# Mutations in a minibinder against a Pedobacter DUF2384 protein

The target is a DUF2384 domain-containing protein from Pedobacter.

Target sequence: MKKKVDDLKNAEEPVVTYGVINETLMAAMMGNQHSSPSDFDLIALARKGIPKKSLTALGKQISLTMEEIASILHISDRTLQRYTQDTLVKTEYADRAIALAKLYERGIEVLGTTKAFNSWIRHPNKALNNETPLNLLDTGIGFEMVLQVLGRIEYGVFS

Starting minibinder sequence: MSSEEERLRALYRKKAREFILEYMEERKELTASEEFDKEPHFPVAIGARFEFKRQVSPELWRRYLPAYNEVLDEFVDELVRLDREKKARQ

Co-folded model of the target and the binder:
Amino acid sequence: MKKKVDDLKNAEEPVVTYGVINETLMAAMMGNQHSSPSDFDLIALARKGIPKKSLTALGKQISLTMEEIASILHISDRTLQRYTQDTLVKTEYADRAIALAKLYERGIEVLGTTKAFNSWIRHPNKALNNETPLNLLDTGIGFEMVLQVLGRIEYGVFS
Amino acid sequence: MSSEEERLRALYRKKAREFILEYMEERKELTASEEFDKEPHFPVAIGARFEFKRQVSPELWRRYLPAYNEVLDEFVDELVRLDREKKARQ
């Protein structure tokens, strides 16, 4: 028997908790408007570079320290600290930052909330040989493995 | 927030909490292994969200969503706390 959830009223507007990560990254990529970028728009952004302030904002929204972000991007923490907020992080680092933002967006959608995803990504995972998903994001192979685990969770496969 | 909005939020939270707890309890018997008990609690609690979404109309889901996410965060906080306490005893 299907479980039913009572429909009490149609009048409630949801509190907007989605898109905060996207909005910060979108502001850096598209100015201040809220259109979703195409994959080609993201490629162009990676080639142009992303201002450090976008990385700072991303880190605050997804609860990563700038040290953790630097590790994932393969940029020295010292180099990143010396950047001004308007300094463009160049292509190889921008590409990984965009991929990280997209992974977090997908992970939050799969797991429901930023808090749920941030807990999950820091928790050792048996499907990942007891590594945390976060620790695997510094390699392209590890990144792909984390995306695969998220896909399995989305379809109700938990291992 | 109006009194009616508070009442609806509380009701949506109550229904969401009941659904998540029932979903987890149903899976506890099917997945009761030491490995699953240590790892899958996060995925099982989160998997309930996908099942809830499937059972309601898109319009109703949008109305539940803020309350559902609050309840999910409360479960995440509790699971993190329990995991921290377990590690402190080891």
């Amino acid at each position: 028997m299907k479980k039913k959830v009572d429909d009490l009223k149609n009048a409630e507007e949801p509190v907007v908790t989605y898109g905060v990560i996207n909005e910060t990254l979108m502001a850096a990529m598209m100015g201040n408007q809220h259109s979703s970028p195409s994959d080609f728009d993201l490629i162009a952004l990676a080639r142009k570079g992303i201002p450090k302030k976008s990385l700072t904002a991303l880190g605050k929204q997804i609860s990563l320290t700038m040290e953790e972000i630097a590790s994932i991007l393969h940029i020295s923490d010292r180099t990143l600290q010396r950047y001004t907020q308007d300094t463009l992080v160049k292509t190889e680092y921008a590409d990984r930052a965009i991929a990280l933002a997209k992974l977090y967006e997908r992970g939050i959608e799969v797991l429901g909330t930023t808090k749920a995803f941030n807990s999950w990504i820091r928790h050792p995972n048996k499907a990942l040989n007891n590594e945390t998903p976060l620790n695997l994001l510094d390699t392209g192979i590890g990144f792909e493995m984390v995306l695969q685990v998220l896909g399995r969770i989305e379809y109700g496969v938990f291992s | 927030m109006s009194s009616e909005e508070e009442r609806l939020r509380a009701l949506y939270r109550k229904k969401a909490r009941e659904f998540i707890l029932e979903y987890m309890e149903e899976r506890k018997e099917l997945t009761a292994s030491e490995e699953f008990d240590k790892e899958p609690h996060f995925p099982v609690a989160i998997g309930a969200r996908f099942e809830f979404k499937r059972q309601v109309s898109p319009e109703l889901w949008r109305r539940y969503l803020p309350a559902y996410n609050e309840v999910l965060d409360e479960f995440v906080d509790e699971l993190v706390r329990l995991d921290r306490e377990k590690k402190a005893r080891q």

All structures and effects on binding described here come from computational prediction, not laboratory measurement.

1. The first mutant puts Y12R/F50I into the starting design, our initial template (the best design so far). Binder Y12 in helix 1 grazes target E12, while F50 in helix 2 rests against target V110 and E154. Relative to the template, the pair lowers predicted affinity. The mutant has no reliable placement on the target. Losing the broad aromatic face at position 50 may matter, but the two mutations cannot be separated.

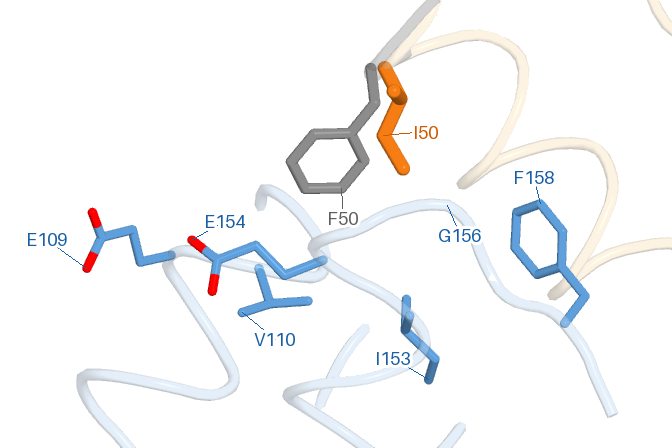
F50I near target V110, I153 and E154, with the old side chain gray, the new one orange and target residues blue. Each close-up shows one of several predicted models, with close polar atoms joined by dashes; only those that persist from model to model count as bonds in the text.

2. R49G removes a helix 2 side chain that lies against target G112. The mutant's predicted binding underperforms the template's, and its position on the target is uncertain. Target G112 leaves backbone accessible, which a long arginine can plausibly cover. Glycine may also loosen the binder's helix.

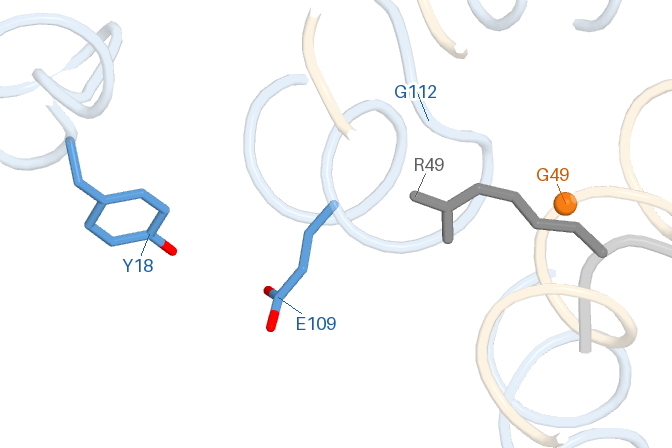
R49G beside target Y18, E109 and G112.

3. P43N/I46L/L72Y changes P43 and I46 in helix 2, which touch target F158 and L111 respectively, and L72 in helix 3, which touches target G112. The computed call is worse. No dependable complex emerges, so contacts cannot tell us which mutation, or which combination, is responsible.

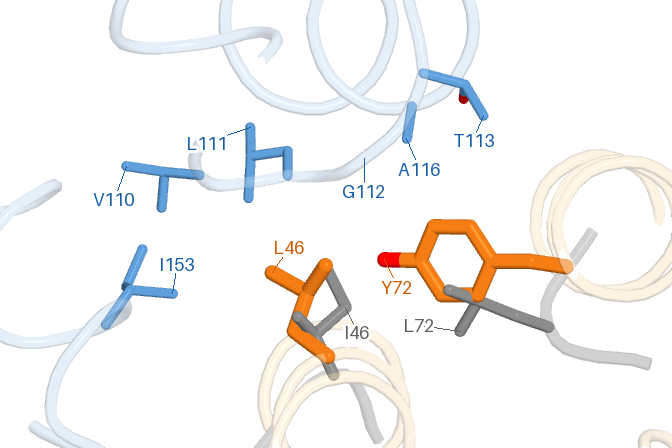
L72Y and I46L around target L111, G112, T113 and A116.

4. Y64R replaces a helix 3 tyrosine that has no persistent target contact. The mutant's predicted affinity decreases. Its binding geometry is unresolved, and no lost contact explains the result, though the ring might help support the binder's own fold.

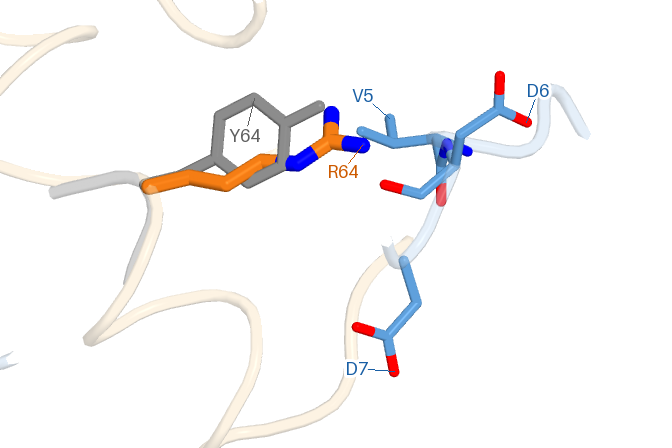
Y64R, laid onto the template's pose, near target V5, D6 and D7.

5. F52Y/L72E alters the helix 2 phenylalanine against target V5 and the leucine over target G112. With the template as the baseline, the pair lowers modelled affinity. There is no trustworthy pose to inspect. Both mutations add polarity at packing sites, and burying a charged glutamate could be particularly costly, but neither is tested alone.

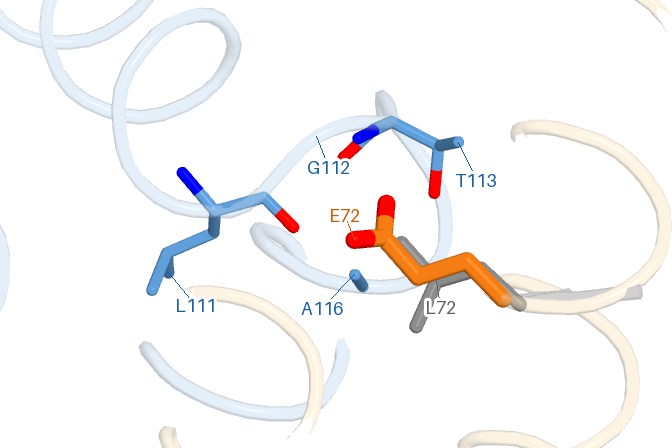
L72E, superposed on the template's pose, beside target L111, G112, T113 and A116.

6. L72N changes only the leucine covering target G112. In the prediction, this mutant's binding falls short of the template's, with no well-defined placement. Asparagine is roughly similar to leucine in shape but much more polar, which suggests that this site needs a substantial nonpolar surface.

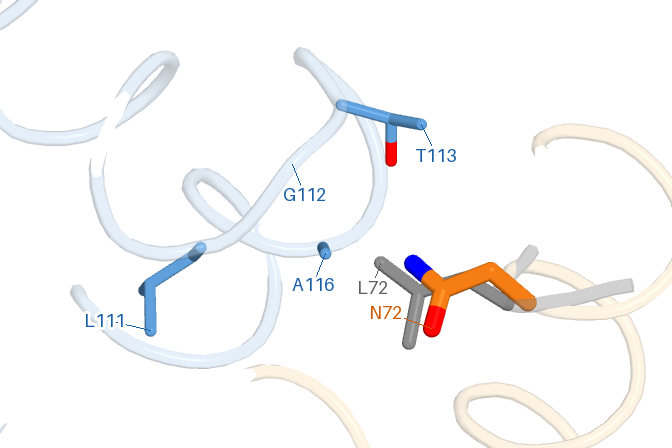
L72N next to target L111, G112, T113 and A116.

7. I46L/R62E/V76I reshapes the side chain on target L111, reverses the charge of R62, which has no regular target partner, and enlarges the helix 3 valine against target K115 and A116. The predicted verdict is worse. The complex is too uncertain to read, and the cost cannot be assigned to any one mutation.

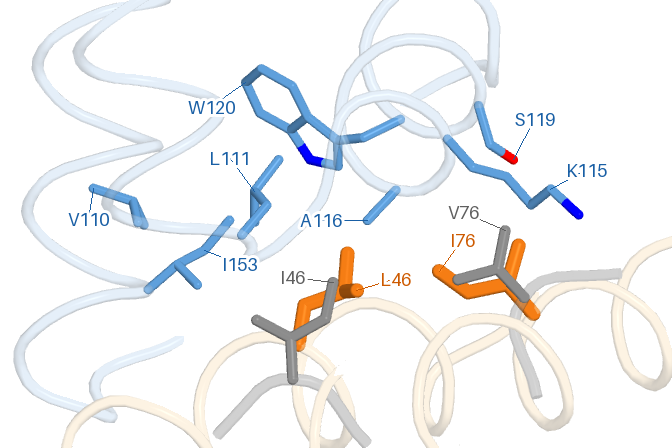
I46L and V76I among target L111, K115, A116 and W120.

8. In E22D/F42N/R62V, the main contact at stake is that of helix 2 residue F42 with target S119 and H123. Binder E22 only brushes target K3, and R62 has no lasting contact. Predicted affinity drops, and no convincing pose results. Loss of the F42 ring is a reasonable suspect, although the other mutations may contribute.

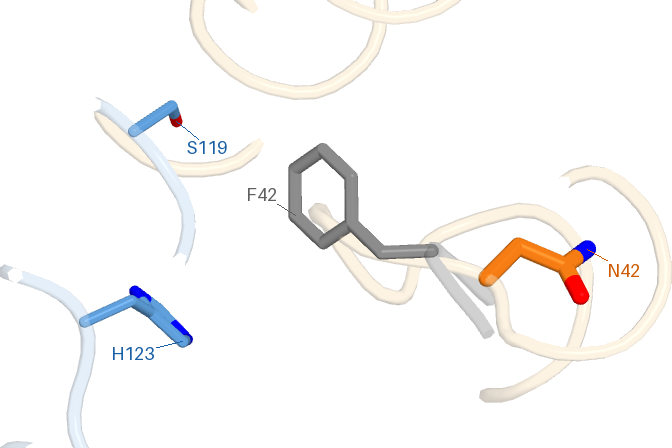
F42N facing target S119 and H123.

9. E22W/L72S puts a large ring where helix 1 skims target K3 and shortens the side chain over target G112. Against the template, the pair reduces expected affinity. The new contacts cannot be established. A small polar serine may share the drawback of L72N, but the tryptophan's effect is unknown.

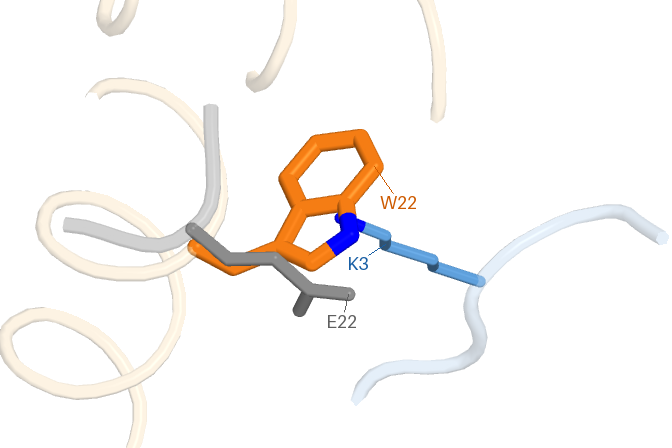
E22W, laid onto the template's pose, near target K3.

10. E5Y/D73S changes E5, which makes no consistent target contact, and helix 3 residue D73, which hydrogen-bonds to target T113 and leans on target T113 and K115. The mutant's computed binding underperforms the template's, and its orientation is unsettled. Serine may be too short to preserve that hydrogen bond, though E5Y clouds the comparison.

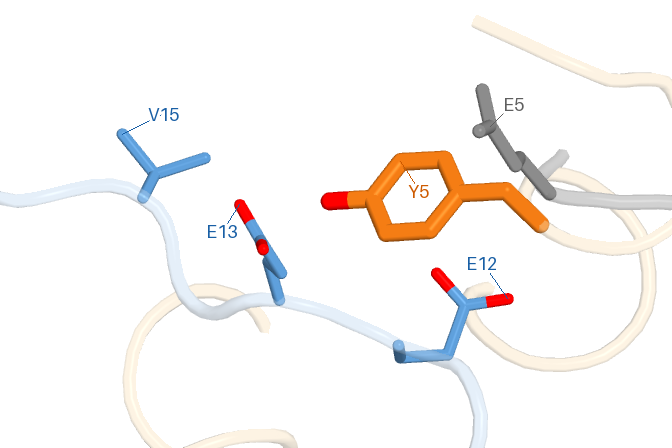
E5Y, superposed on the template's pose, near target E12, E13 and V15.

11. Y23I/R49Q replaces a helix 1 tyrosine without a steady target partner and the arginine against target G112. The computed call is worse. No reliable complex is available. The result agrees with R49G in suggesting a preference for arginine, but Y23I could also disturb the binder.

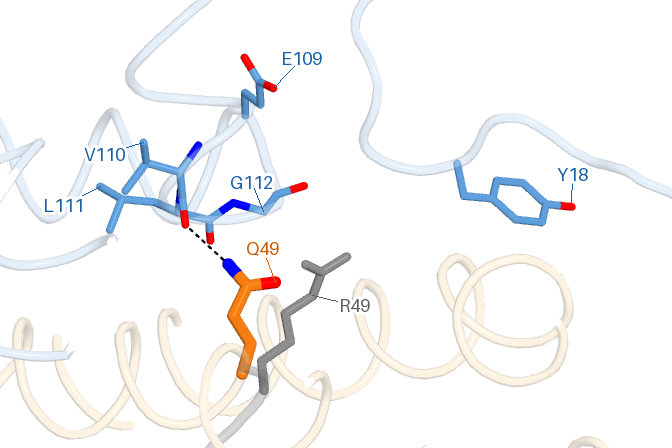
R49Q beside target Y18, E109, L111 and G112.

12. D73G/V80F removes the side chain bonded to target T113 and enlarges a helix 3 valine that just reaches target S119. The mutant's predicted affinity decreases, and its placement is doubtful. Glycine gives up the side-chain hydrogen bond and may weaken the helix, while phenylalanine could crowd the interface.

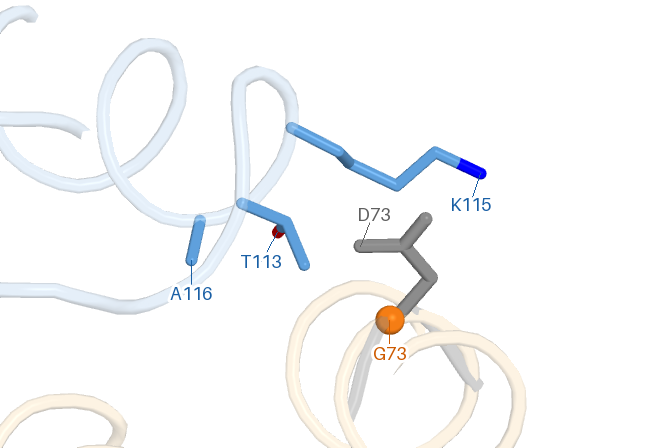
D73G, laid onto the template's pose, beside target T113, K115 and A116.

13. F52I exchanges the ring against target V5 for a branched aliphatic side chain. Compared with the template, it lowers predicted affinity, leaving no clear binding mode. Hydrophobicity alone seems insufficient here, so the ring's shape or reach may matter, either to the target or within the binder.

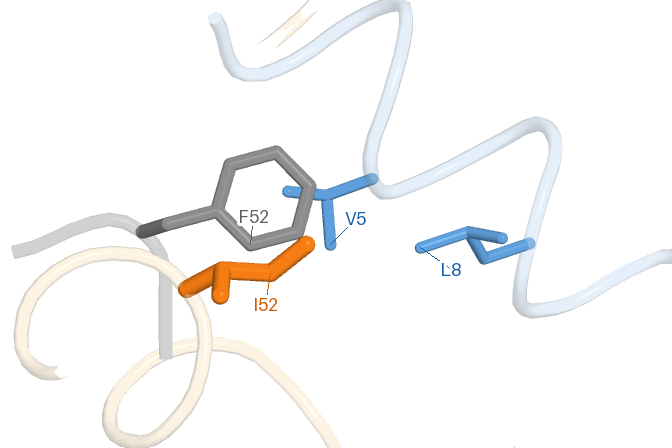
F52I near target V5 and L8.

14. I46L/L72Y changes the residues against target L111 and G112, respectively. The mutant's predicted binding far outperforms the template's, and it becomes the new template. The pose shifts, with L46 still on target L111, while Y72 hydrogen-bonds to the target L111 backbone and lies against target T113 and A116. Binder R49 gains a hydrogen bond to the target G112 backbone, although F50 leaves target V110 and E154, and V76 leaves target K115. Tyrosine plausibly suits this site by combining a packing surface with a hydroxyl that reaches backbone, but its contribution is not isolated from I46L. Mutant 3 differs only by P43N, which is therefore unfavorable in this background.

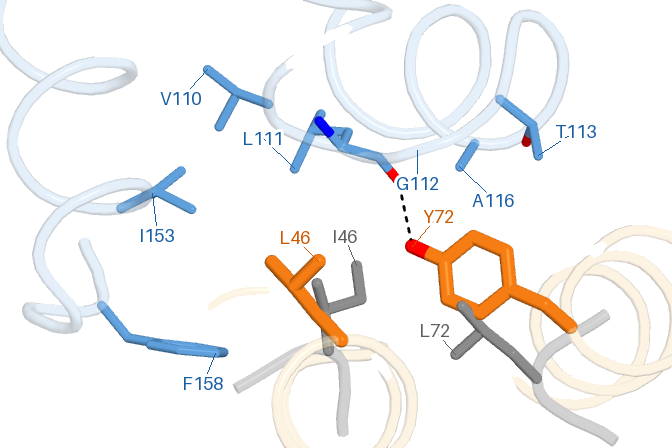
L72Y and I46L with target L111, G112, T113, A116 and I153.

15. E22A/K38F/K87R changes E22, now without a stable target contact, K38 in helix 2, which meets target K126, and K87 in helix 3, which grazes target H123 and P124. The predicted verdict is better, and all three mutations carry forward. Binder F38 settles against target S119 and H123, and F42 gains contact with target L111. Binder A22 stays uninvolved and R87 remains marginal. Added aromatic packing is the likeliest explanation, though K38F is not tested alone.

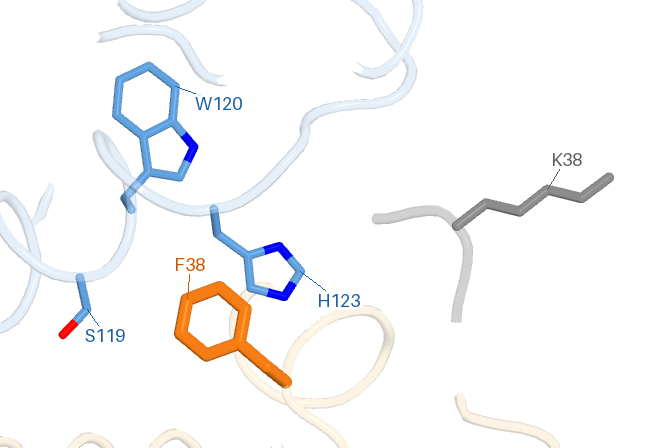
K38F near target S119, W120 and H123, with the old binder laid onto the new pose.

16. P43N replaces a helix 2 proline that has no persistent target contact in this template. Predicted affinity increases, and the mutant becomes the template. N43 makes no steady contact either, but binder E39 now meets target N125, F50 meets target I153, and D83 rests against target H123. The effect looks indirect, perhaps a backbone adjustment once proline's constraint is lifted. Given mutant 3, any such benefit appears to depend on the surrounding sequence.

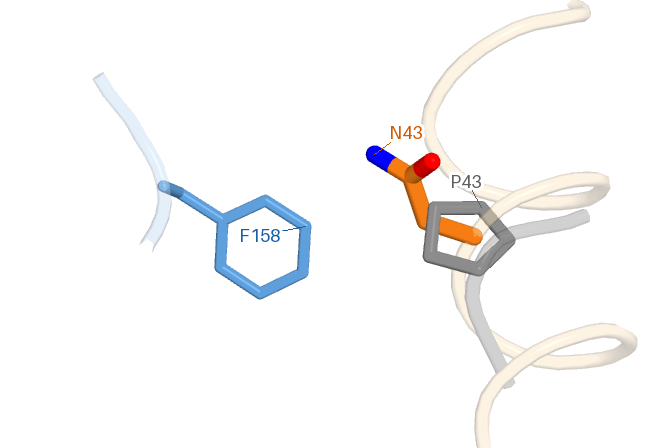
P43N with target F158.

17. L11F/D73N enlarges a helix 1 leucine touching target L8 and neutralizes the aspartate that engages target T113 and K115. The pair keeps predicted affinity at about the template's level and is not carried forward. The pose shifts, and neither F11 nor Y64 holds contact with target L8. Binder N73 retains the aspartate's hydrogen bond and packing, suggesting that these matter more than its charge, although the mutations could offset each other.

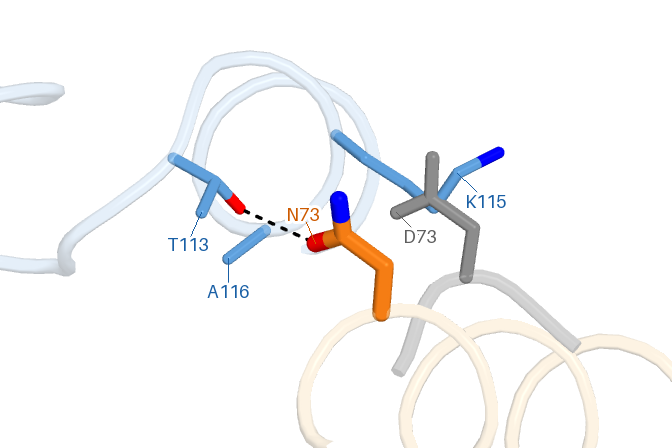
D73N beside target T113, K115 and A116.

18. F19D/R49K/R87F changes F19 in helix 1, which has no regular target contact, R49 on target G112, and R87, which brushes target P124. The mutant's predicted binding falls far below that of the template, which stays in place. In a shifted pose, K49 hydrogen-bonds to the target G112 backbone and binder D37 forms a salt bridge with target K126, while D19 and F87 find no steady partner. However, F38 loses target S119, F50 loses target I153 and Y64 loses target L8. The new polar contacts apparently do not repay the lost packing. Aspartate at position 19 might disturb the fold, but no single mutation can be blamed.

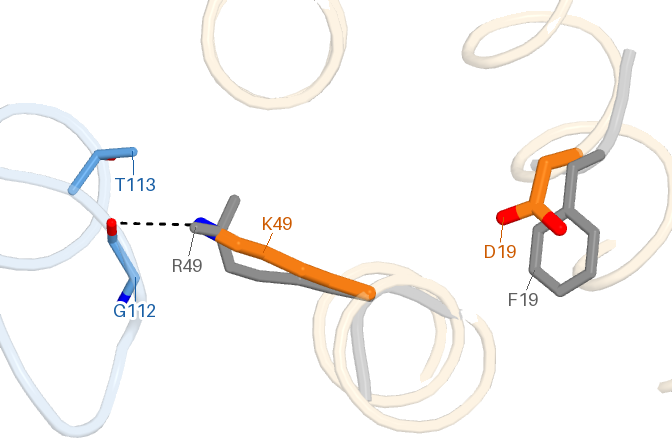
R49K and F19D with target G112 and T113, the old binder laid onto the new pose.

The best design overall is mutant 16, which carries E22A/K38F/P43N/I46L/L72Y/K87R. It is predicted to bind far better than the start, with a confidently modelled interface.

Final sequence: MSSEEERLRALYRKKAREFILAYMEERKELTASEEFDFEPHFNVALGARFEFKRQVSPELWRRYLPAYNEVYDEFVDELVRLDREKRARQ

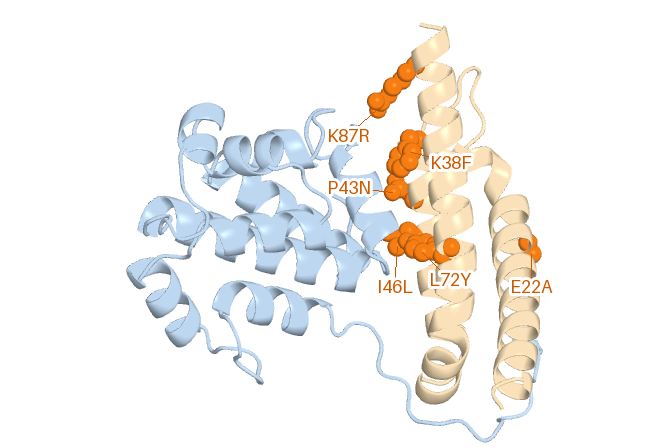
The final complex, with the target pale blue, the binder pale orange and side chains that differ from the start as orange spheres.

The predictions favor a binder that closely covers the target stretch from L111 to A116. Binder Y72, paired with L46, supplies nonpolar packing and a hydrogen bond to target backbone, while R49 covers target G112. Position 73 appears to need a hydrogen-bonding partner for target T113, which either aspartate or asparagine provides. Alongside, binder V76 touches target A116 and D77 forms a salt bridge with target K115.

Around this center, the predictions favor aromatic side chains on helix 2: F38 against target S119 and H123, F42 against target L111, A116 and W120, and F50 against target I153. Binder L11, Y12, K15 and Y64 gather around target L8, and E39 and D83 add hydrogen bonds to the target's K126 backbone and H123, respectively.

They disfavor small polar or acidic residues at binder position 72, glycine at 49, and losing the rings at 52 and 64. Very short side chains at 73 also look unfavorable, though they appear only in combinations. Asparagine at 43 helps only once E22A/K38F/K87R is present, so it is best judged in the template that will carry it.